A tryptophan on a β-strand of a DUF1905 domain-containing protein from Actinomycetota lies amid the site discussed here. In the starting design, a nanobody reaches this ring with both its CDR2 and CDR3 loops. All structures are computed, and every verdict on binding is a prediction drawn from a modeled interface, with nothing measured.

Target: MSAVYSFDSELWEWTSKTSWFFLDVPESDADDIEERFGRSAAGFGSVRVEVTIGSSTWQTSIFPSKEKETYVLPVKKAIRTAEQLVAGSVARVELTVIID

Starting nanobody: QVQLVESGGGLVQPGGSLRLSCAASGFNLEDYTNYWVRQAPGKGPEWLSHMMAFFDETKYTDSVKGRFTISRDNAKNTLYLQMNSLKPDDTAVYYCVAIYPYDINLEYWGQGTQVTVSS

Numbering runs sequentially along each chain, without an antibody scheme, which makes that tryptophan the target's W20. Replacements are always in the nanobody, and each round is compared with the current lead, initially the starting design.

Round 1 is F54V+I104Q. In CDR2, F54 rests against the target's W14, W20, F22 and F63, while I104 in CDR3 meets target R48, Q59 and T60. The variant ranks far worse, and no reliable binding pose emerges. Shrinking a ring among aromatics and making a greasy side chain polar could each be costly.

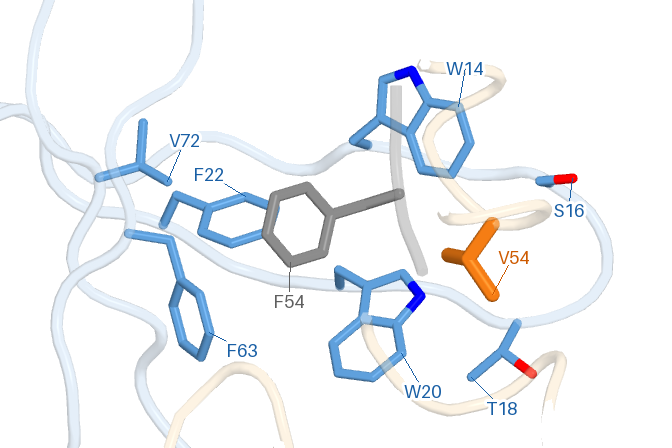
F54V laid onto the earlier pose near target W14, W20, F22 and F63, with the old side chain gray, the new one orange and target residues blue. Only one of the repeated predictions is pictured each time, with dashes for its possible hydrogen bonds; some don't hold up in repeat predictions, and the text doesn't count them.

Round 2 tries Y102W. This CDR3 tyrosine lies against target W20, P74, V75 and K76 and hydrogen bonds to the backbone of target F21. The design scores far below the current lead and cannot be placed with confidence. In this setting, the larger ring may not make up for the missing hydroxyl.

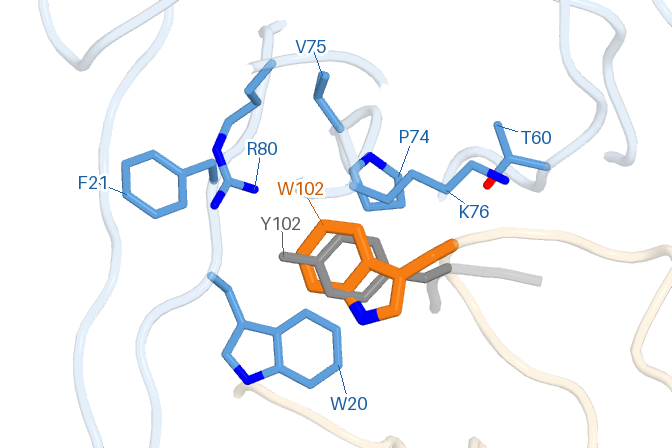
Y102W with target W20, F21, P74, V75 and K76.

Round 3 makes A53V, at a CDR2 alanine touching target W20. It ranks better and becomes the current lead. Valine keeps that contact, and the nanobody's framework W47 now reaches target G43. A little more hydrocarbon probably covers the tryptophan more fully.

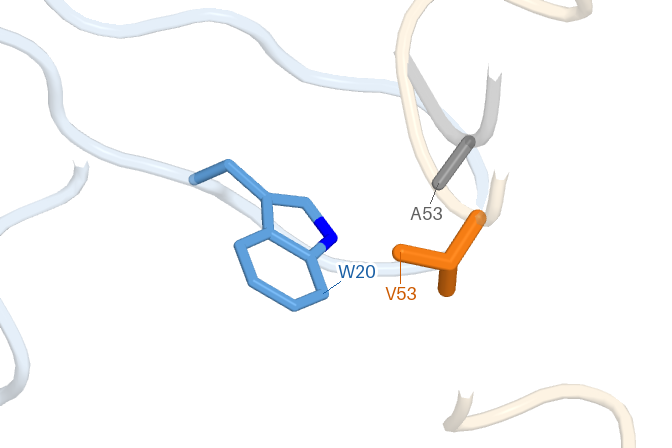
A53V beside target W20.

Round 4 combines Y35F+Y102K. Y35, in CDR1, sits on target G43 and F44, and Y102 still lies between target W20 and the P74 to K76 stretch. The pair ranks far worse, leaving the pose uncertain. Lysine gives up a ring and puts positive charge near target K76, though Y35's lost hydroxyl may matter too.

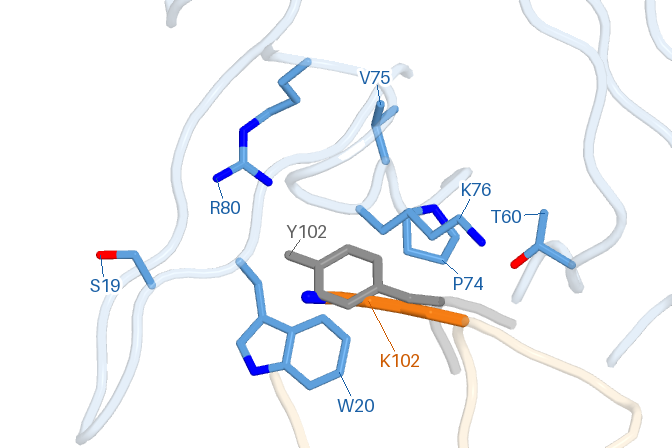
Y102K with target W20, P74, K76 and R80.

Round 5 brings F55E+D103Q. F55, in CDR2, nestles among target W12, W14, F22 and V72, and D103 forms a salt bridge with target K76. The result falls far below the current lead, without a trustworthy pose. Putting a charge in an oily patch and breaking an ion pair are both plausible causes.

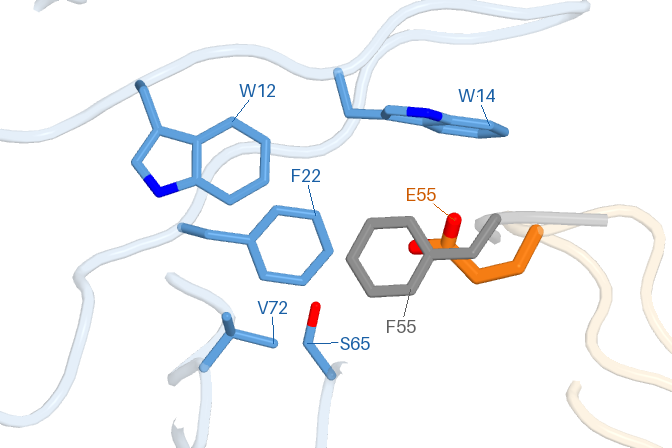
F55E laid onto the earlier pose among target W12, W14, F22 and V72.

Round 6 tests Y100D+Y102N in CDR3. Y100 only grazes target W20, whereas Y102 has its broad packing and its bond to target F21. This ranks worse. D100 finds no lasting partner, and N102 holds target W20 and K76 but loses P74, V75 and the hydrogen bond. Asparagine is probably too small to span the surface.

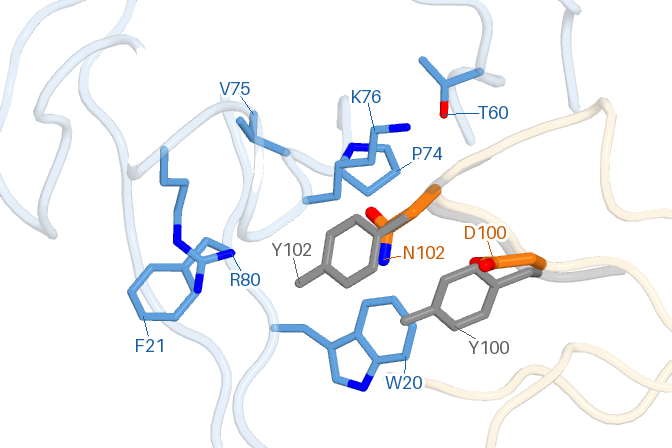
Y100D+Y102N with target W20, F21, P74, V75 and K76.

Round 7 pairs T33N+F54Y. T33, in CDR1, has no regular contact with the target, and F54 occupies the cluster of target W14, W20, F22 and F63. The pair scores above the current lead and takes its place. N33 brushes target F63, while Y54 trades target W20 and F63 for S65, V72 and a hydrogen bond to the P64 backbone. The nanobody's F55 shifts toward target E67 and K68, and its D31 bonds to target T18. The new polar contacts may help, but neither replacement can be credited alone.

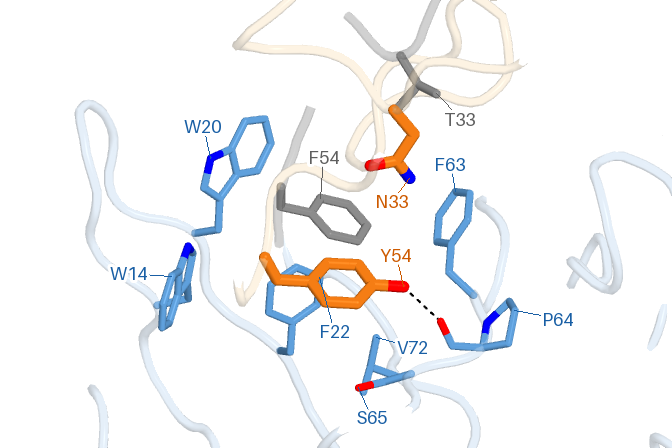
T33N+F54Y with target W14, F22, F63, P64 and S65.

Round 8 returns to Y102W, now alongside N33, V53 and Y54. The tyrosine being replaced still has its packing partners and its bond to target F21. The variant ranks far worse. Tryptophan touches the same target W20, P74, V75 and K76 but lacks the bond, and the link from nanobody D31 to target T18 also disappears. New contacts elsewhere apparently do not compensate.

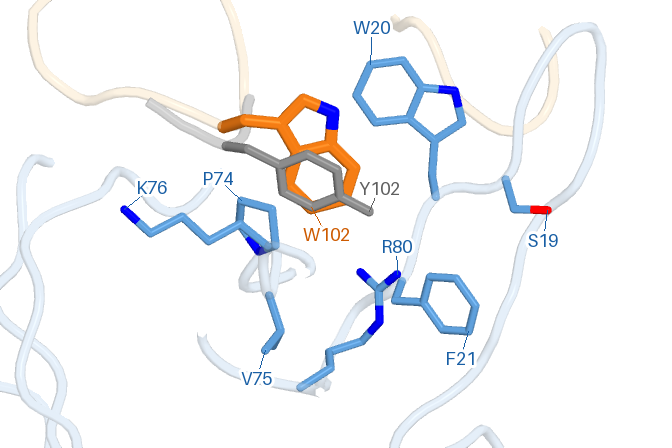
Y102W with target W20, F21, P74, V75 and K76.

Round 9 is Y54F+Y102W. Y54 touches target W14, F22, S65 and V72 and bonds to the P64 backbone, while Y102 sits as before. Together they rank better, and the current lead now carries N33, V53, F54 and W102. F54 regains target W20 and F63 and keeps V72, and W102 packs as in round 8.

Only position 54 separates this design from that one, so phenylalanine is favored there when W102 is present, perhaps because both rings can then close around target W20. Round 2 also had F54 and W102, which suggests that the pairing needs N33, V53 or both.

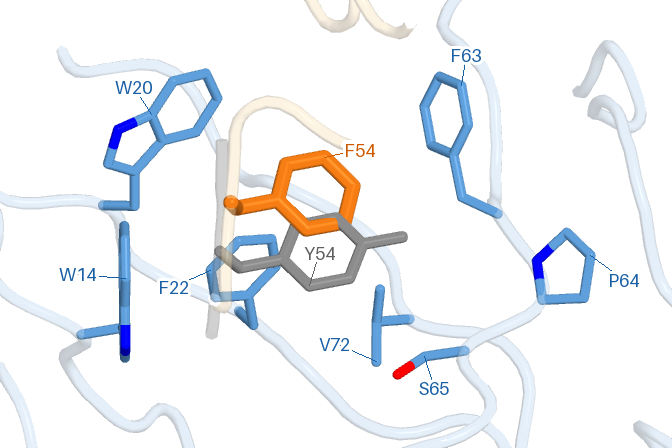
Y54F with target W14, W20, F22, F63 and V72.

Round 10 introduces I104V+E107W in CDR3. I104 lies along target R48, Q59 and T60, with a backbone hydrogen bond to R48, and E107 forms salt bridges with target R39 and R48. The design scores far below the current lead. V104 slips from target R48 toward S61, and W107 makes no stable contact. Letting go of the arginines is the likely cost.

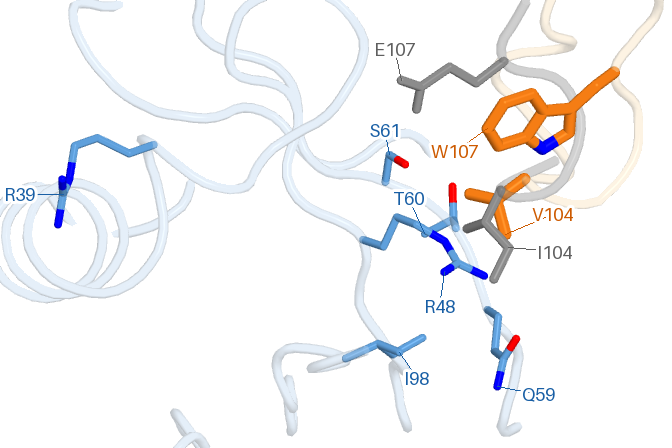
I104V+E107W with target R39, R48, Q59, T60 and S61.

Round 11 makes E30P+F54Y. E30, in CDR1, just skims target K17, and F54 is back among the target's aromatics and V72. This ranks far worse. P30 has no consistent contact, and Y54 loses target F63 and V72 without gaining the bond seen in round 7. That fits tyrosine pairing poorly with W102, although proline could also distort its loop.

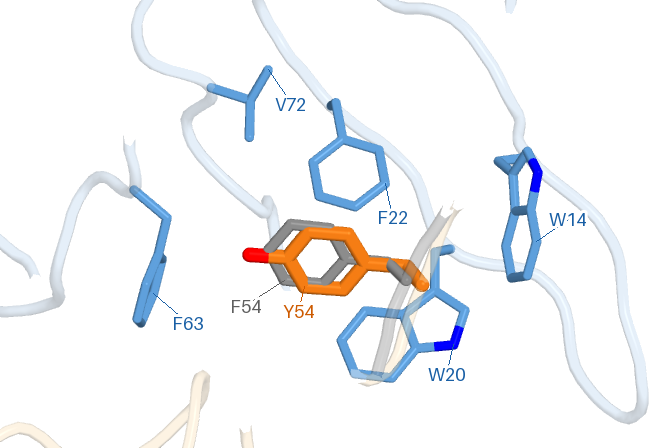
F54Y with target W14, W20, F22, F63 and V72.

Round 12 tries Y35T+E57Y. Y35 touches target G45 and bonds to its backbone. E57, in CDR2, hydrogen bonds to target S65 and the backbone of K66 and E67, despite E67's like charge. The variant lands far below the current lead. T35 no longer holds the target, and Y57 merely leans on target K66. Any relief from charge repulsion seems outweighed by the lost hydrogen bonds.

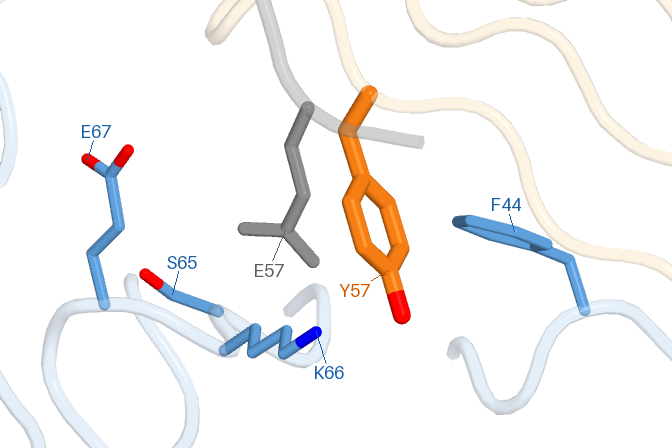
E57Y with target S65, K66 and E67.

Round 13 combines Y35N+V53L, changing the tyrosine bonded to target G45 and the valine on target W20. It ranks worse. N35 hardly reaches G45, and L53 stays on W20 while the neighboring F54 loses target V72. Asparagine is probably too short, and leucine may nudge CDR2.

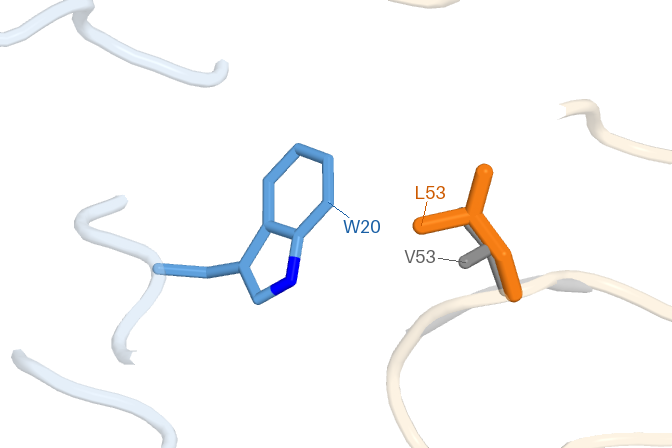
V53L beside target W20.

Round 14 tests V53M+F54V, at the two CDR2 residues that share target W20. The pair scores far below the current lead. M53 extends to target W14, but V54 leaves target W20 and V72 as it picks up W12. The nanobody's F55 also loses target F22, S65 and V72. As in round 1, valine may be a poor substitute for a ring here.

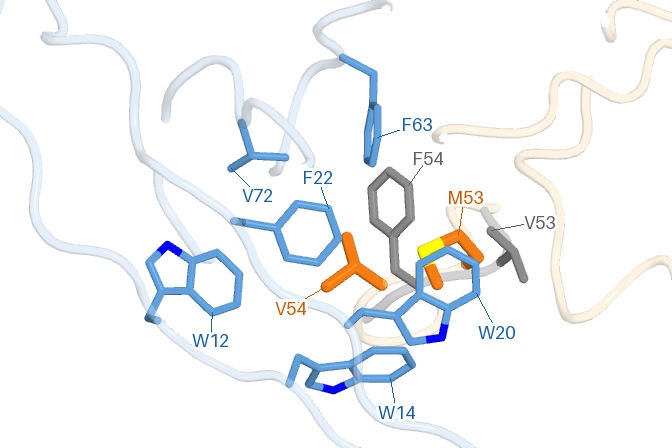
V53M+F54V with target W12, W14, W20, F22 and F63.

Round 15 brings N33D+M52F, at two residues that both touch target F63. It ranks far worse, and no dependable pose is found. A charge beside that ring, or a rigid side chain replacing flexible methionine, might be responsible, but there are no contacts to settle it.

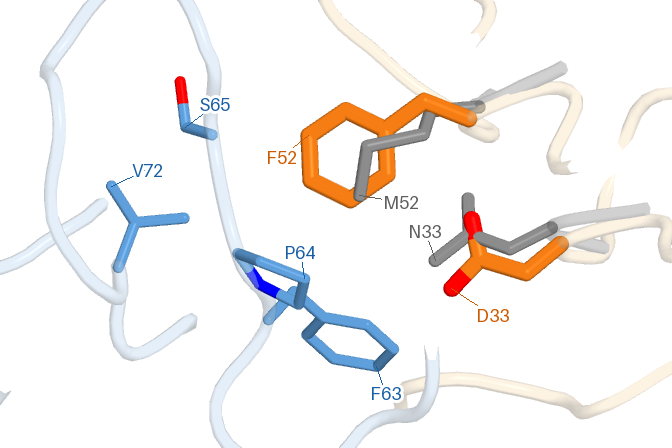
N33D+M52F near target F63, P64 and S65.

Round 16 is F55G alone. F55 spreads across target W12, W14, F22, S65, K68 and V72. The design scores far below the current lead, with its placement unresolved. Glycine removes the whole side chain and loosens the backbone, so this single change suggests that F55 is an anchor.

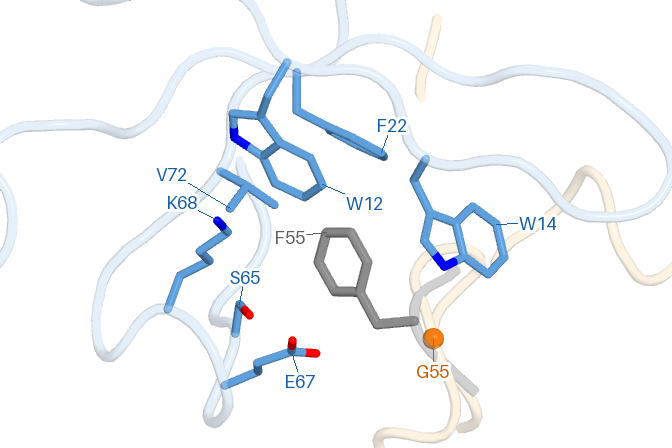
F55G with target W12, W14, F22, S65, K68 and V72.

Round 17 makes F55M+P101T, replacing that same ring and a CDR3 proline resting on target W20 and F63. This ranks far worse. M55 touches only target W14 and E67, whereas T101 keeps proline's partners and adds target P74. Methionine apparently cannot fill the ring's place, though losing proline's stiffness may contribute.

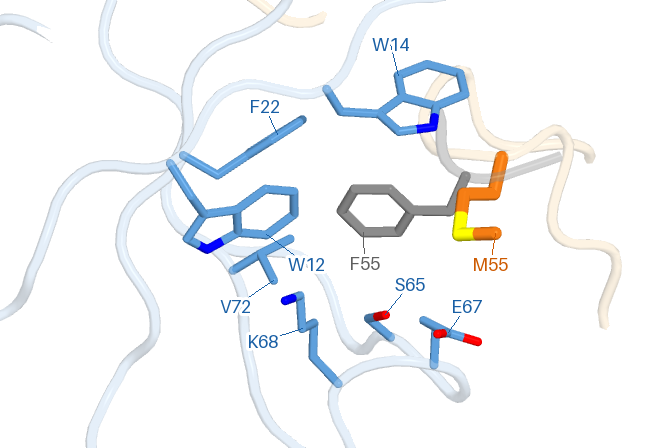
F55M with target W12, W14, F22, E67 and V72.

The best design overall is the one from round 9. It differs from the start by T33N+A53V+Y102W, ranks far better than it, and has a confidently predicted interface.

Final nanobody: QVQLVESGGGLVQPGGSLRLSCAASGFNLEDYNNYWVRQAPGKGPEWLSHMMVFFDETKYTDSVKGRFTISRDNAKNTLYLQMNSLKPDDTAVYYCVAIYPWDINLEYWGQGTQVTVSS

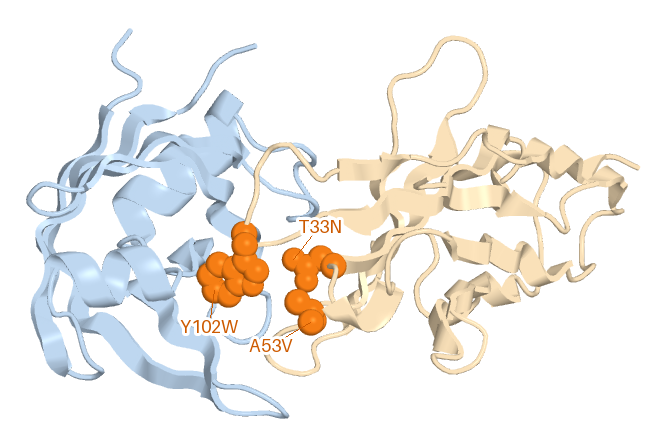
The whole final complex, with the target pale blue, the nanobody pale orange and side chains that differ from the start as orange spheres.

For this target, the predictions favor an aromatic core. The nanobody's F54 and F55 fill the patch around target W12, W14, W20, F22, F63 and V72. Its compact V53, P101 and large W102 surround target W20, while its N33 and M52 meet target F63. Tryptophan at 102 is favored only in the right company, here F54 with N33 and V53.

Around that core, the predictions favor side chains long enough to make polar contacts: nanobody Y35 to the backbone of target G45, E57 to the target's S65 to E67 stretch, and E107 to target R39 and R48, with I104 packed alongside R48. The evidence for these comes from paired replacements, so it is less certain. The models argue against small or non-aromatic residues at 54, 55 and 102, against combining Y54 with W102, and against giving up the hydrogen bonds and salt bridges at the rim.